# Substitutions in a nanobody directed against acylphosphatase

The target is acylphosphatase from *Chlorobium* sp.

Target sequence: MTKRVRLHVSGLVQGVGFRKLIERVACGHSLDGWVRNQPDGRVEIEAQVPAKDVEELLKKAGCGSSMSQVTEIKITDLLPDEKQKGLTIRF

Starting nanobody, numbered sequentially along the chain: QVQLVESGGGLVQAGGSLRLSCAASGSTVSTANMGWYRQAPGKERELVAAIYTGGATYYADSVKGRFTISRDNAKNTVYLQMNSLKPEDTAVYYCNFKDFNRSGYHLRINNYWGKGTPVTVSS

Structure prediction before any mutation:
Amino acid sequence: MTKRVRLHVSGLVQGVGFRKLIERVACGHSLDGWVRNQPDGRVEIEAQVPAKDVEELLKKAGCGSSMSQVTEIKITDLLPDEKQKGLTIRF
Amino acid sequence: QVQLVESGGGLVQAGGSLRLSCAASGSTVSTANMGWYRQAPGKERELVAAIYTGGATYYADSVKGRFTISRDNAKNTVYLQMNSLKPEDTAVYYCNFKDFNRSGYHLRINNYWGKGTPVTVSS
């Protein structure tokens, strides 16, 4: 039912409103987790969502924010974590 | 090879309307994630409207209620209907096609762009 995934998002994705896009998606889809910029230029997302919403998350992340250009998303499955609530920006 | 050809731009008075067209070849628009971007002189390219697989749409706040994105599968074409145009809408408008290629735990997104169609809105 619930899936937890780690996403590493590559492309023009930092400094372009991408993390705010992910926050907006979280509000609409019962997404728990966090999002942060990586030193290598990628954005890392940990998302726990209903399994039916995983593909929508991937679609919205891949299409990106207004000024971003996403080129690749690496997906890693994780075990669900019942104590994770809401989405936060991490640094 | 995906190729995109925009048309329908031009000079128009404020308050007027234009319809932009993006004809695609080398892929099918009916199952694609496509969008219209614009770039005004000295500014970054920005997303104006998108139509996703499944039919859901997105609009930038600056164009909501004035612009409508649609697709015509028979003509393999995506449109942007632009109404109530303002001088601030002056830009080169670009069609974008996002090709999602998933292989297990990797999703690669290839972006294809048209050459752009200029729109000028005079006051």

The structures and binding effects described here are computed estimates, and none has been measured.

## CDR3 along the target's helix and strand

The first round combines F100I, I109T and N111V in the binder's CDR3 loop. Phe100 rests on the target's helix at Lys59, Gly62 and Cys63. Ile109 lies against target Gly62 and strand residues Val70 to Glu72, with a backbone hydrogen bond to Thr71, while Asn111 hydrogen-bonds to the Val70 backbone. Together, these substitutions push predicted binding sharply downward. No reliable complex emerges; reduced nonpolar coverage may be responsible, but the three effects cannot be separated.

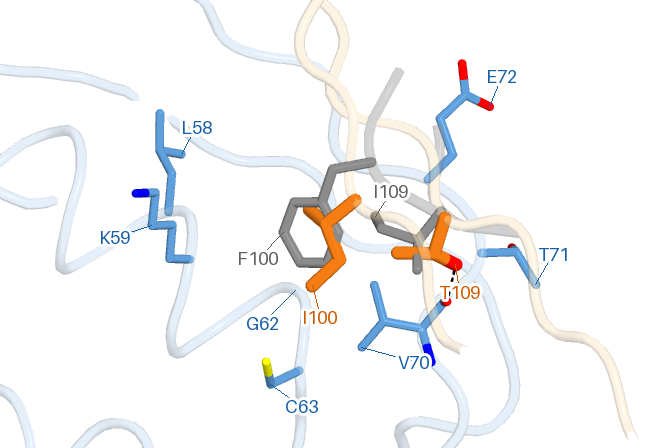
I109T and F100I near target Lys59, Gly62, Cys63 and Val70 to Glu72, with old side chains in gray, new ones in orange and target residues in blue. Only one of the repeated predictions is pictured each time, with dashes for its possible hydrogen bonds; only those that persist from model to model count as bonds in the text.

Round 2 pairs I109Y with Y105R and R108Q. The binder's Tyr105 forms a backbone hydrogen bond with target Ile75, rests against it, and both touches and hydrogen-bonds to Asp77; Arg108 only grazes target Thr71 and Glu72. Introduced into the binder, the trio gives a severely compromised predicted affinity. The binding mode is uncertain, although a tyrosine could plausibly crowd the space that Ile109 occupies.

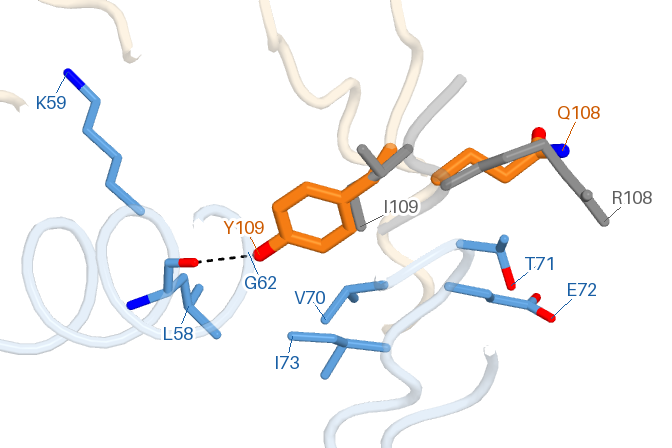
I109Y and R108Q beside target Gly62 and Val70 to Ile73.

Round 3 tests F100Y, Y105L, L107F and I109E. The newly varied binder residue, Leu107, meets target Ile73 through both nonpolar contact and a backbone hydrogen bond. The predicted affinity of this variant, set against the starting design, comes out far behind. With no dependable placement to inspect, one suspect is Glu109, which would bring charge into a largely nonpolar contact.

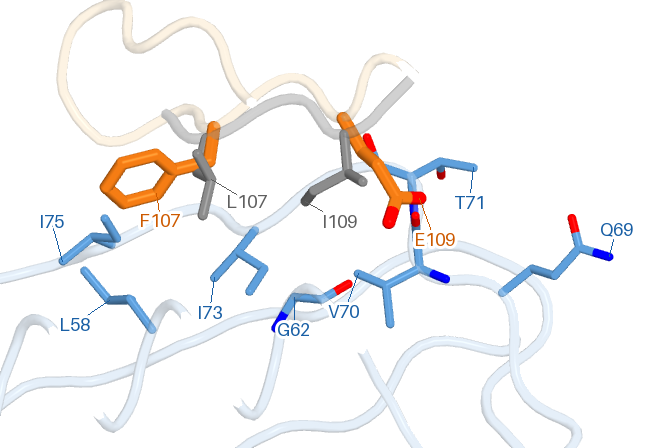
I109E and L107F, overlaid on the earlier design's pose, with target Leu58, Gly62, Val70 and Ile73.

Round 4 makes L107V alone, shortening the binder side chain that lies against target Ile73. Relative to the starting design, it strengthens the predicted association and becomes the current lead. Val107 keeps the backbone bond but gives up the packing against Ile73, and binder Tyr52 loses touch with target Lys59. These losses do not explain the gain, though valine's preference for extended backbone conformations may help.

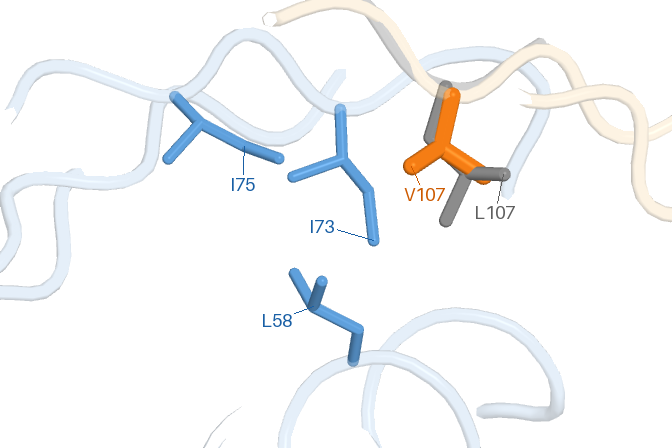
L107V beside target Leu58, Ile73 and Ile75.

Round 5 adds N33M, F100W, G104P and I109T. The binder's Asn33, in CDR1, touches target Cys63, and Gly104 skims Ile75; Phe100 still covers the helix, and Ile109 now also reaches target Ile73. Relative to the current lead, this variant is predicted to bind much worse. Its position on the target is unresolved. Tryptophan's bulk, proline's rigidity and threonine's polarity are all possible causes.

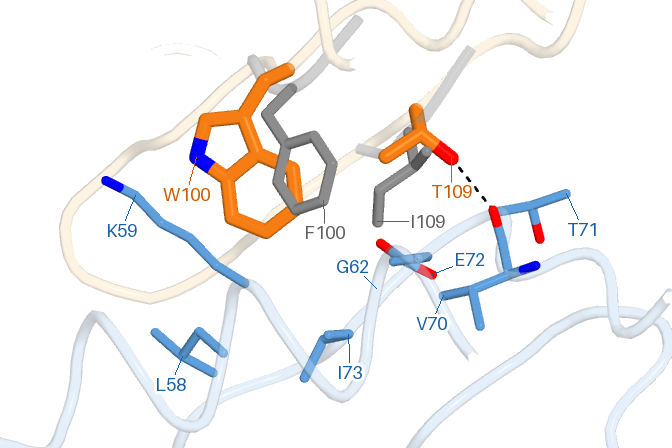
I109T and F100W near target Leu58, Lys59, Gly62 and Val70 to Ile73.

Round 6 introduces G104Y, H106S and N110D. Beforehand, binder Gly104 is marginally in contact with target Ile75, His106 leans on Lys74, and Asn110 has no persistent partner. The combination pushes predicted binding upward, and all three substitutions join the current lead. Tyr104 brushes target Asp77, Ser106 lightly touches Glu72 to Ile75, and Asp110 remains unengaged. Binder Val107 gains contact with target Leu58, while Tyr105 retains only its backbone bond. The loop may settle differently, but no single substitution can be credited.

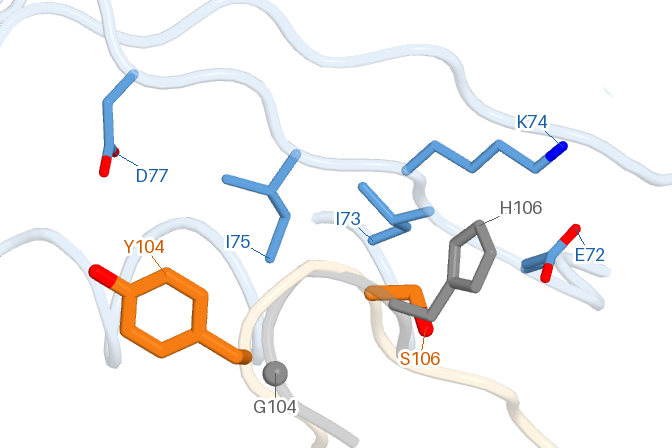
H106S and G104Y along target Glu72 to Ile75 and Asp77.

## The surfaces around target Cys63 and Gly62

Round 7 makes the single substitution K98T in CDR3, where the binder's lysine lies against target Cys63. Introduced into the current lead, it gives a greatly reduced predicted affinity. The complex can no longer be modelled with confidence. Lysine's long hydrocarbon stem probably reaches a surface that threonine cannot, although the lost charge might also matter.

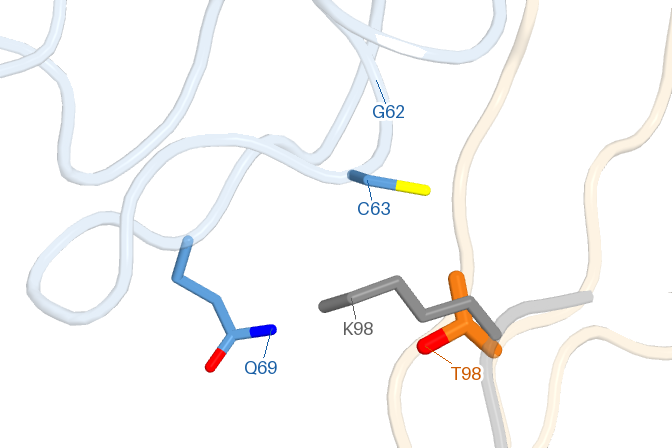
K98T near target Gly62, Cys63 and Gln69.

Round 8 tests I109Y by itself. The binder's isoleucine sits against target Gly62, Val70 and Thr71, and shares a backbone hydrogen bond with Thr71. The variant's predicted affinity, set against the current lead, comes out far behind. No convincing arrangement is found, so this substitution could alone account for round 2. The space between helix and strand seems to suit a compact aliphatic group better than a long, polar-tipped ring.

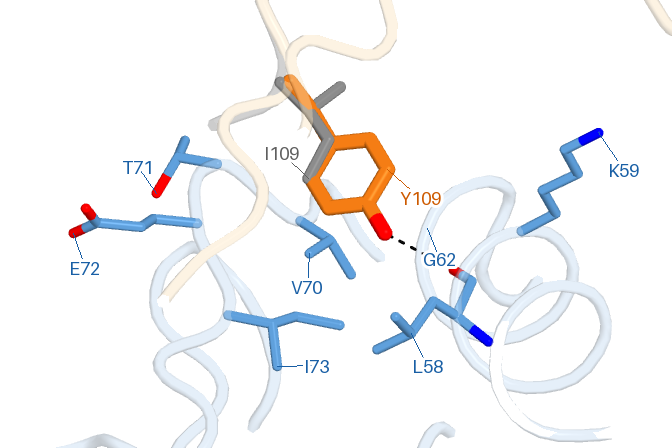
I109Y among target Leu58, Gly62 and Val70 to Ile73.

Round 9 moves to the binder's CDR2 with Y52R, replacing a ring that contacts target Cys63. Relative to the current lead, it leaves the predicted association essentially unaltered, and Tyr52 is retained. Arg52 makes only glancing contact with Cys63, which suggests that the ring contributes little that is irreplaceable.

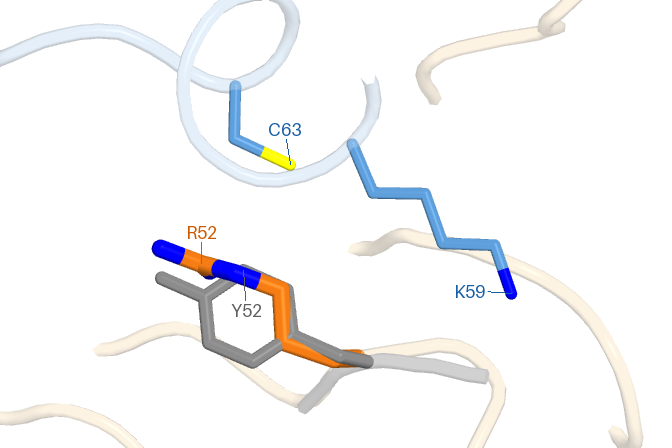
Y52R beside target Lys59 and Cys63.

Round 10 combines F100L, Y105H, R108G and I109Q. Binder Phe100 and Ile109 flank target Gly62, Tyr105 holds the Ile75 backbone, and Arg108 sits loosely by Thr71 and Glu72. The variant is expected to bind far worse than the current lead. Its contacts cannot be assigned reliably. Polar glutamine may be a poor replacement for isoleucine, and glycine could loosen the paired strand.

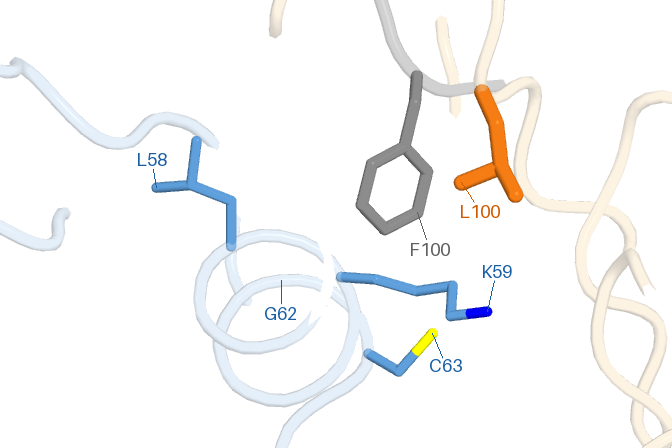
F100L, overlaid on the earlier design's pose, with target Leu58, Lys59, Gly62 and Cys63.

Round 11 brings together Y52N, R102N, S106L and I109T. The binder's Arg102 forms a salt bridge with target Glu55 and lies against Leu58; Tyr52 touches Cys63, Ser106 skims the strand, and Ile109 spans helix and strand. These substitutions push predicted binding steeply downward. No stable placement is obtained. Asparagine cannot preserve the salt bridge, but Thr109, shared with rounds 1 and 5, is equally suspect.

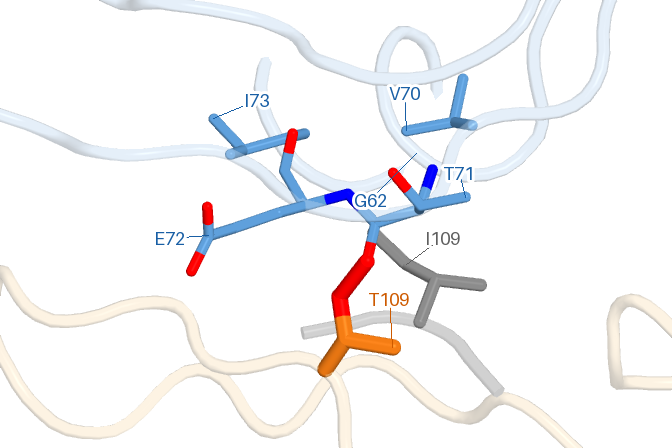
I109T beside target Gly62 and Val70 to Ile73.

Round 12 tries N33I, K98N and S106I. In the current lead, binder Asn33 contacts target Lys59 and Cys63, Lys98 contacts Cys63, and Ser106 lightly meets Glu72 to Ile75. The three give a badly compromised predicted affinity. Ile33 keeps the same partners and Ile106 settles against target Glu72, but Asn98 only grazes Gly62 and Cys63, and binder Phe100 leaves those two residues for Leu58. Binder Val107 trades target Leu58 for Ile73, and Arg108 gains a salt bridge to Glu72. As round 7 also suggests, shortening residue 98 may undermine the hold on the helix, a loss these new contacts apparently cannot offset.

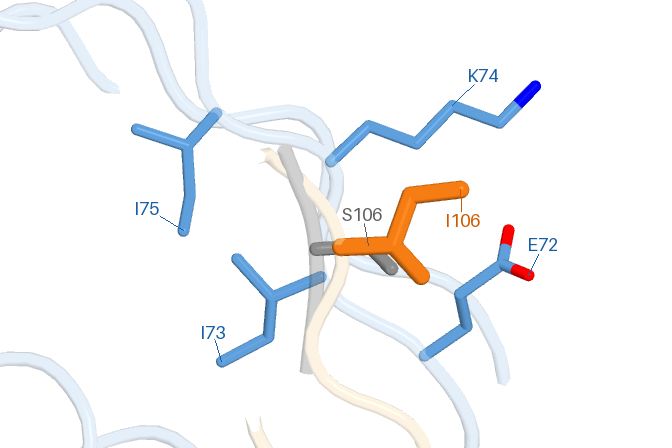
S106I along target Glu72 to Ile75.

## The strand pairing and its flanks

Round 13 makes R102N, V107I, I109P and N111G. Binder Arg102 pairs with target Glu55, Val107 and Ile109 hydrogen-bond to the backbones of Ile73 and Thr71, and Asn111 now rests against Gln69. The predicted affinity, set against the current lead, falls far behind. The binding geometry is undetermined. Proline lacks an amide hydrogen and could disrupt the strand pairing, though the other substitutions may contribute.

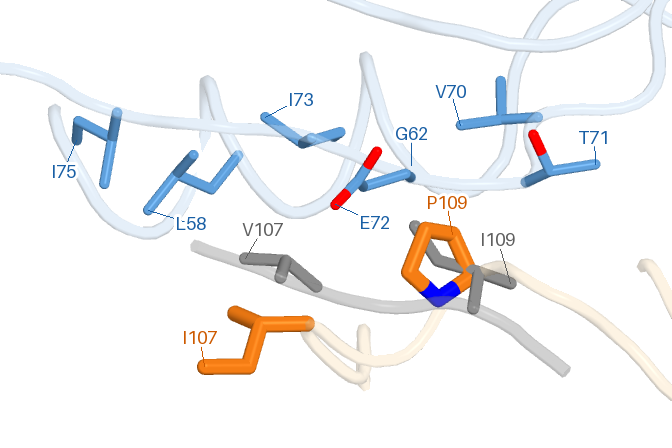
I109P and V107I near target Leu58, Gly62 and Val70 to Ile73.

Round 14 combines F100W, R102N, S106T and V107I. The first two replace binder residues on the target's helix, while Ser106 and Val107 run beside its strand, with Val107 also touching Leu58. Relative to the current lead, the set greatly weakens the predicted association. No trustworthy complex results even though Ile109 is intact, perhaps because of crowding by tryptophan or loss of the Glu55 salt bridge.

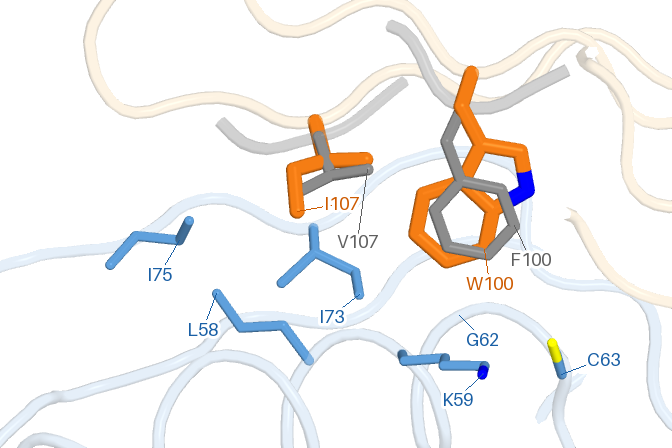
V107I and F100W near target Leu58, Lys59, Gly62, Cys63 and Ile73.

Round 15 tests Y105N, at a binder position whose only steady contact is now the backbone hydrogen bond to target Ile75. The variant is predicted to bind about as well as the current lead, which stays unchanged. Asn105 preserves that bond, so the aromatic ring appears dispensable here.

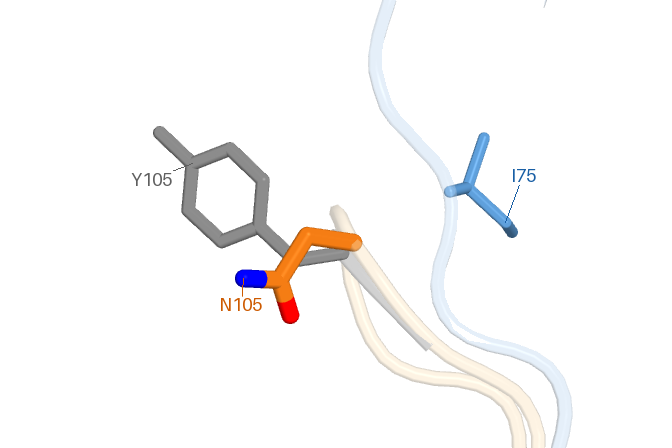
Y105N beside target Ile75.

Round 16 makes Y105F, removing just the hydroxyl from the same binder residue opposite target Ile75. Predicted binding moves essentially nowhere, and the substitution is not kept. The backbone bond persists, and binder Arg108 gains a salt bridge with target Glu72 without evident benefit. Position 105 therefore seems to act mainly through its backbone.

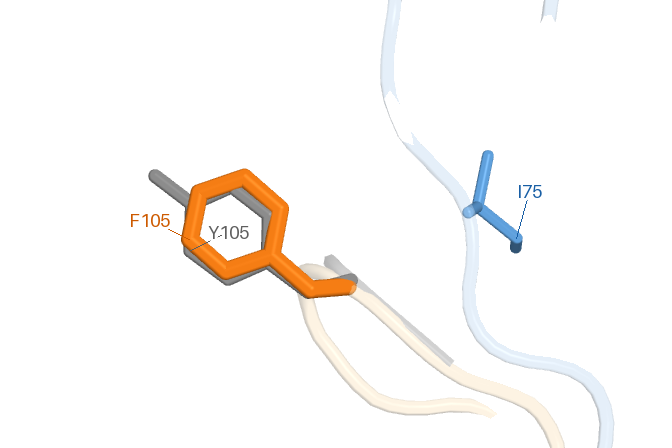
Y105F beside target Ile75.

Round 17 introduces Y52E, R108Q, I109Q and N111Q. Binder Tyr52 touches target Cys63, while Arg108, Ile109 and Asn111 follow the target from Glu72 back to Gln69. The resulting predicted affinity is severely compromised. The model offers no firm binding mode; as in round 10, a polar amide at 109 is a plausible but unisolated cause.

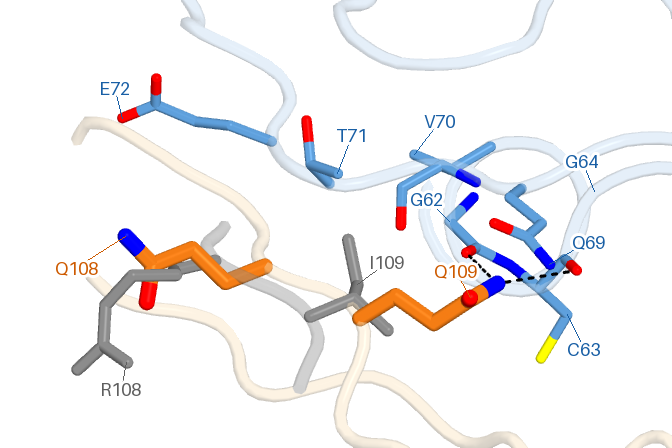
I109Q and R108Q near target Gly62 and Gln69 to Glu72.

Round 18 combines A32I and N33M in CDR1 with Y105N and V107L in CDR3. Binder Ala32 has no lasting target contact, Asn33 touches Lys59 and Cys63, Tyr105 bonds to the Ile75 backbone, and Val107 touches Leu58 while bonding to the Ile73 backbone. The variant's predicted affinity, set against the current lead, comes out ahead, and all four substitutions are kept. Ile32 brushes target Lys59, Met33 contacts Cys63, and both backbone bonds survive. Leu107 reaches both Leu58 and Ile73, while binder framework residue Trp113 gains contact with target Gln69. Broader nonpolar coverage may help, but credit cannot be divided. Since round 4 favored valine, the preference at 107 may depend on its surroundings.

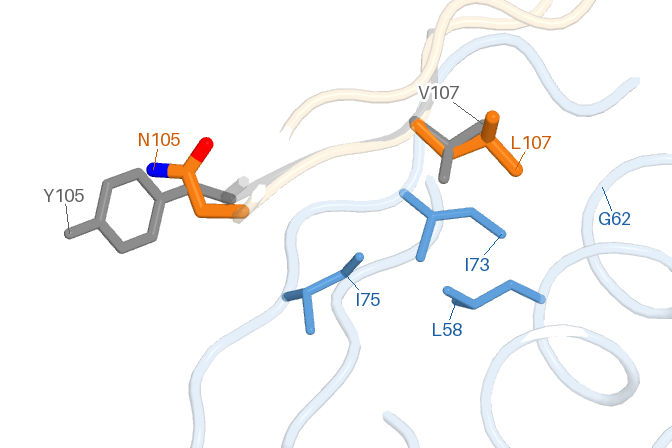
V107L and Y105N near target Leu58, Gly62, Ile73 and Ile75.

## What the predictions favor

The best design overall is that of round 18, carrying A32I, N33M, G104Y, Y105N, H106S and N110D, with Leu107 restored. It is predicted to bind far better than the starting nanobody, although its modelled interface is only moderately confident.

Final sequence: QVQLVESGGGLVQAGGSLRLSCAASGSTVSTIMMGWYRQAPGKERELVAAIYTGGATYYADSVKGRFTISRDNAKNTVYLQMNSLKPEDTAVYYCNFKDFNRSYNSLRIDNYWGKGTPVTVSS

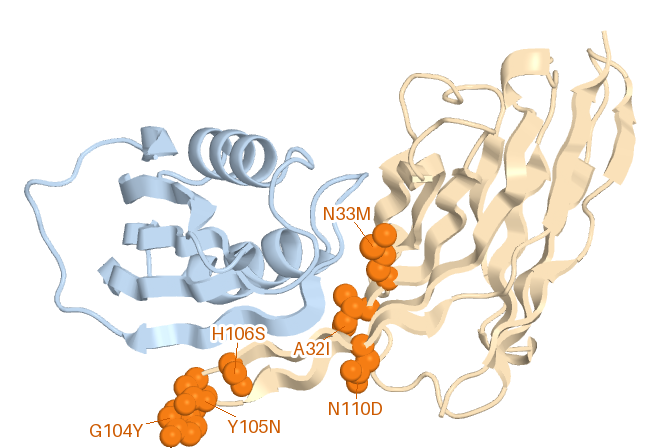
The whole final complex, with the target in pale blue, the binder in pale orange and side chains that differ from the start as orange spheres.

The predictions favor a CDR3 that pairs with the target's strand while covering the adjacent helix. Binder positions 105, 107 and 109 supply backbone hydrogen bonds to target Ile75, Ile73 and Thr71. Position 105 accepts tyrosine, phenylalanine or asparagine, and 107 suits valine or leucine according to context. Position 109 favors isoleucine: every variant replacing it fares much worse, though only tyrosine is tested alone.

On the helix, the predictions favor the long side chain of binder Lys98 against target Cys63. They also support keeping Phe100 over target Lys59, Gly62 and Cys63, and Arg102 opposite Glu55, although both are changed only in combinations. At the margins, binder Leu47 holds target Ser66, Asn111 and Trp113 meet Gln69, and position 52 tolerates arginine. The changes to avoid are shortening residue 98, placing bulky, polar or backbone-disrupting residues at 109, and trading coverage of the helix for extra contacts along the strand.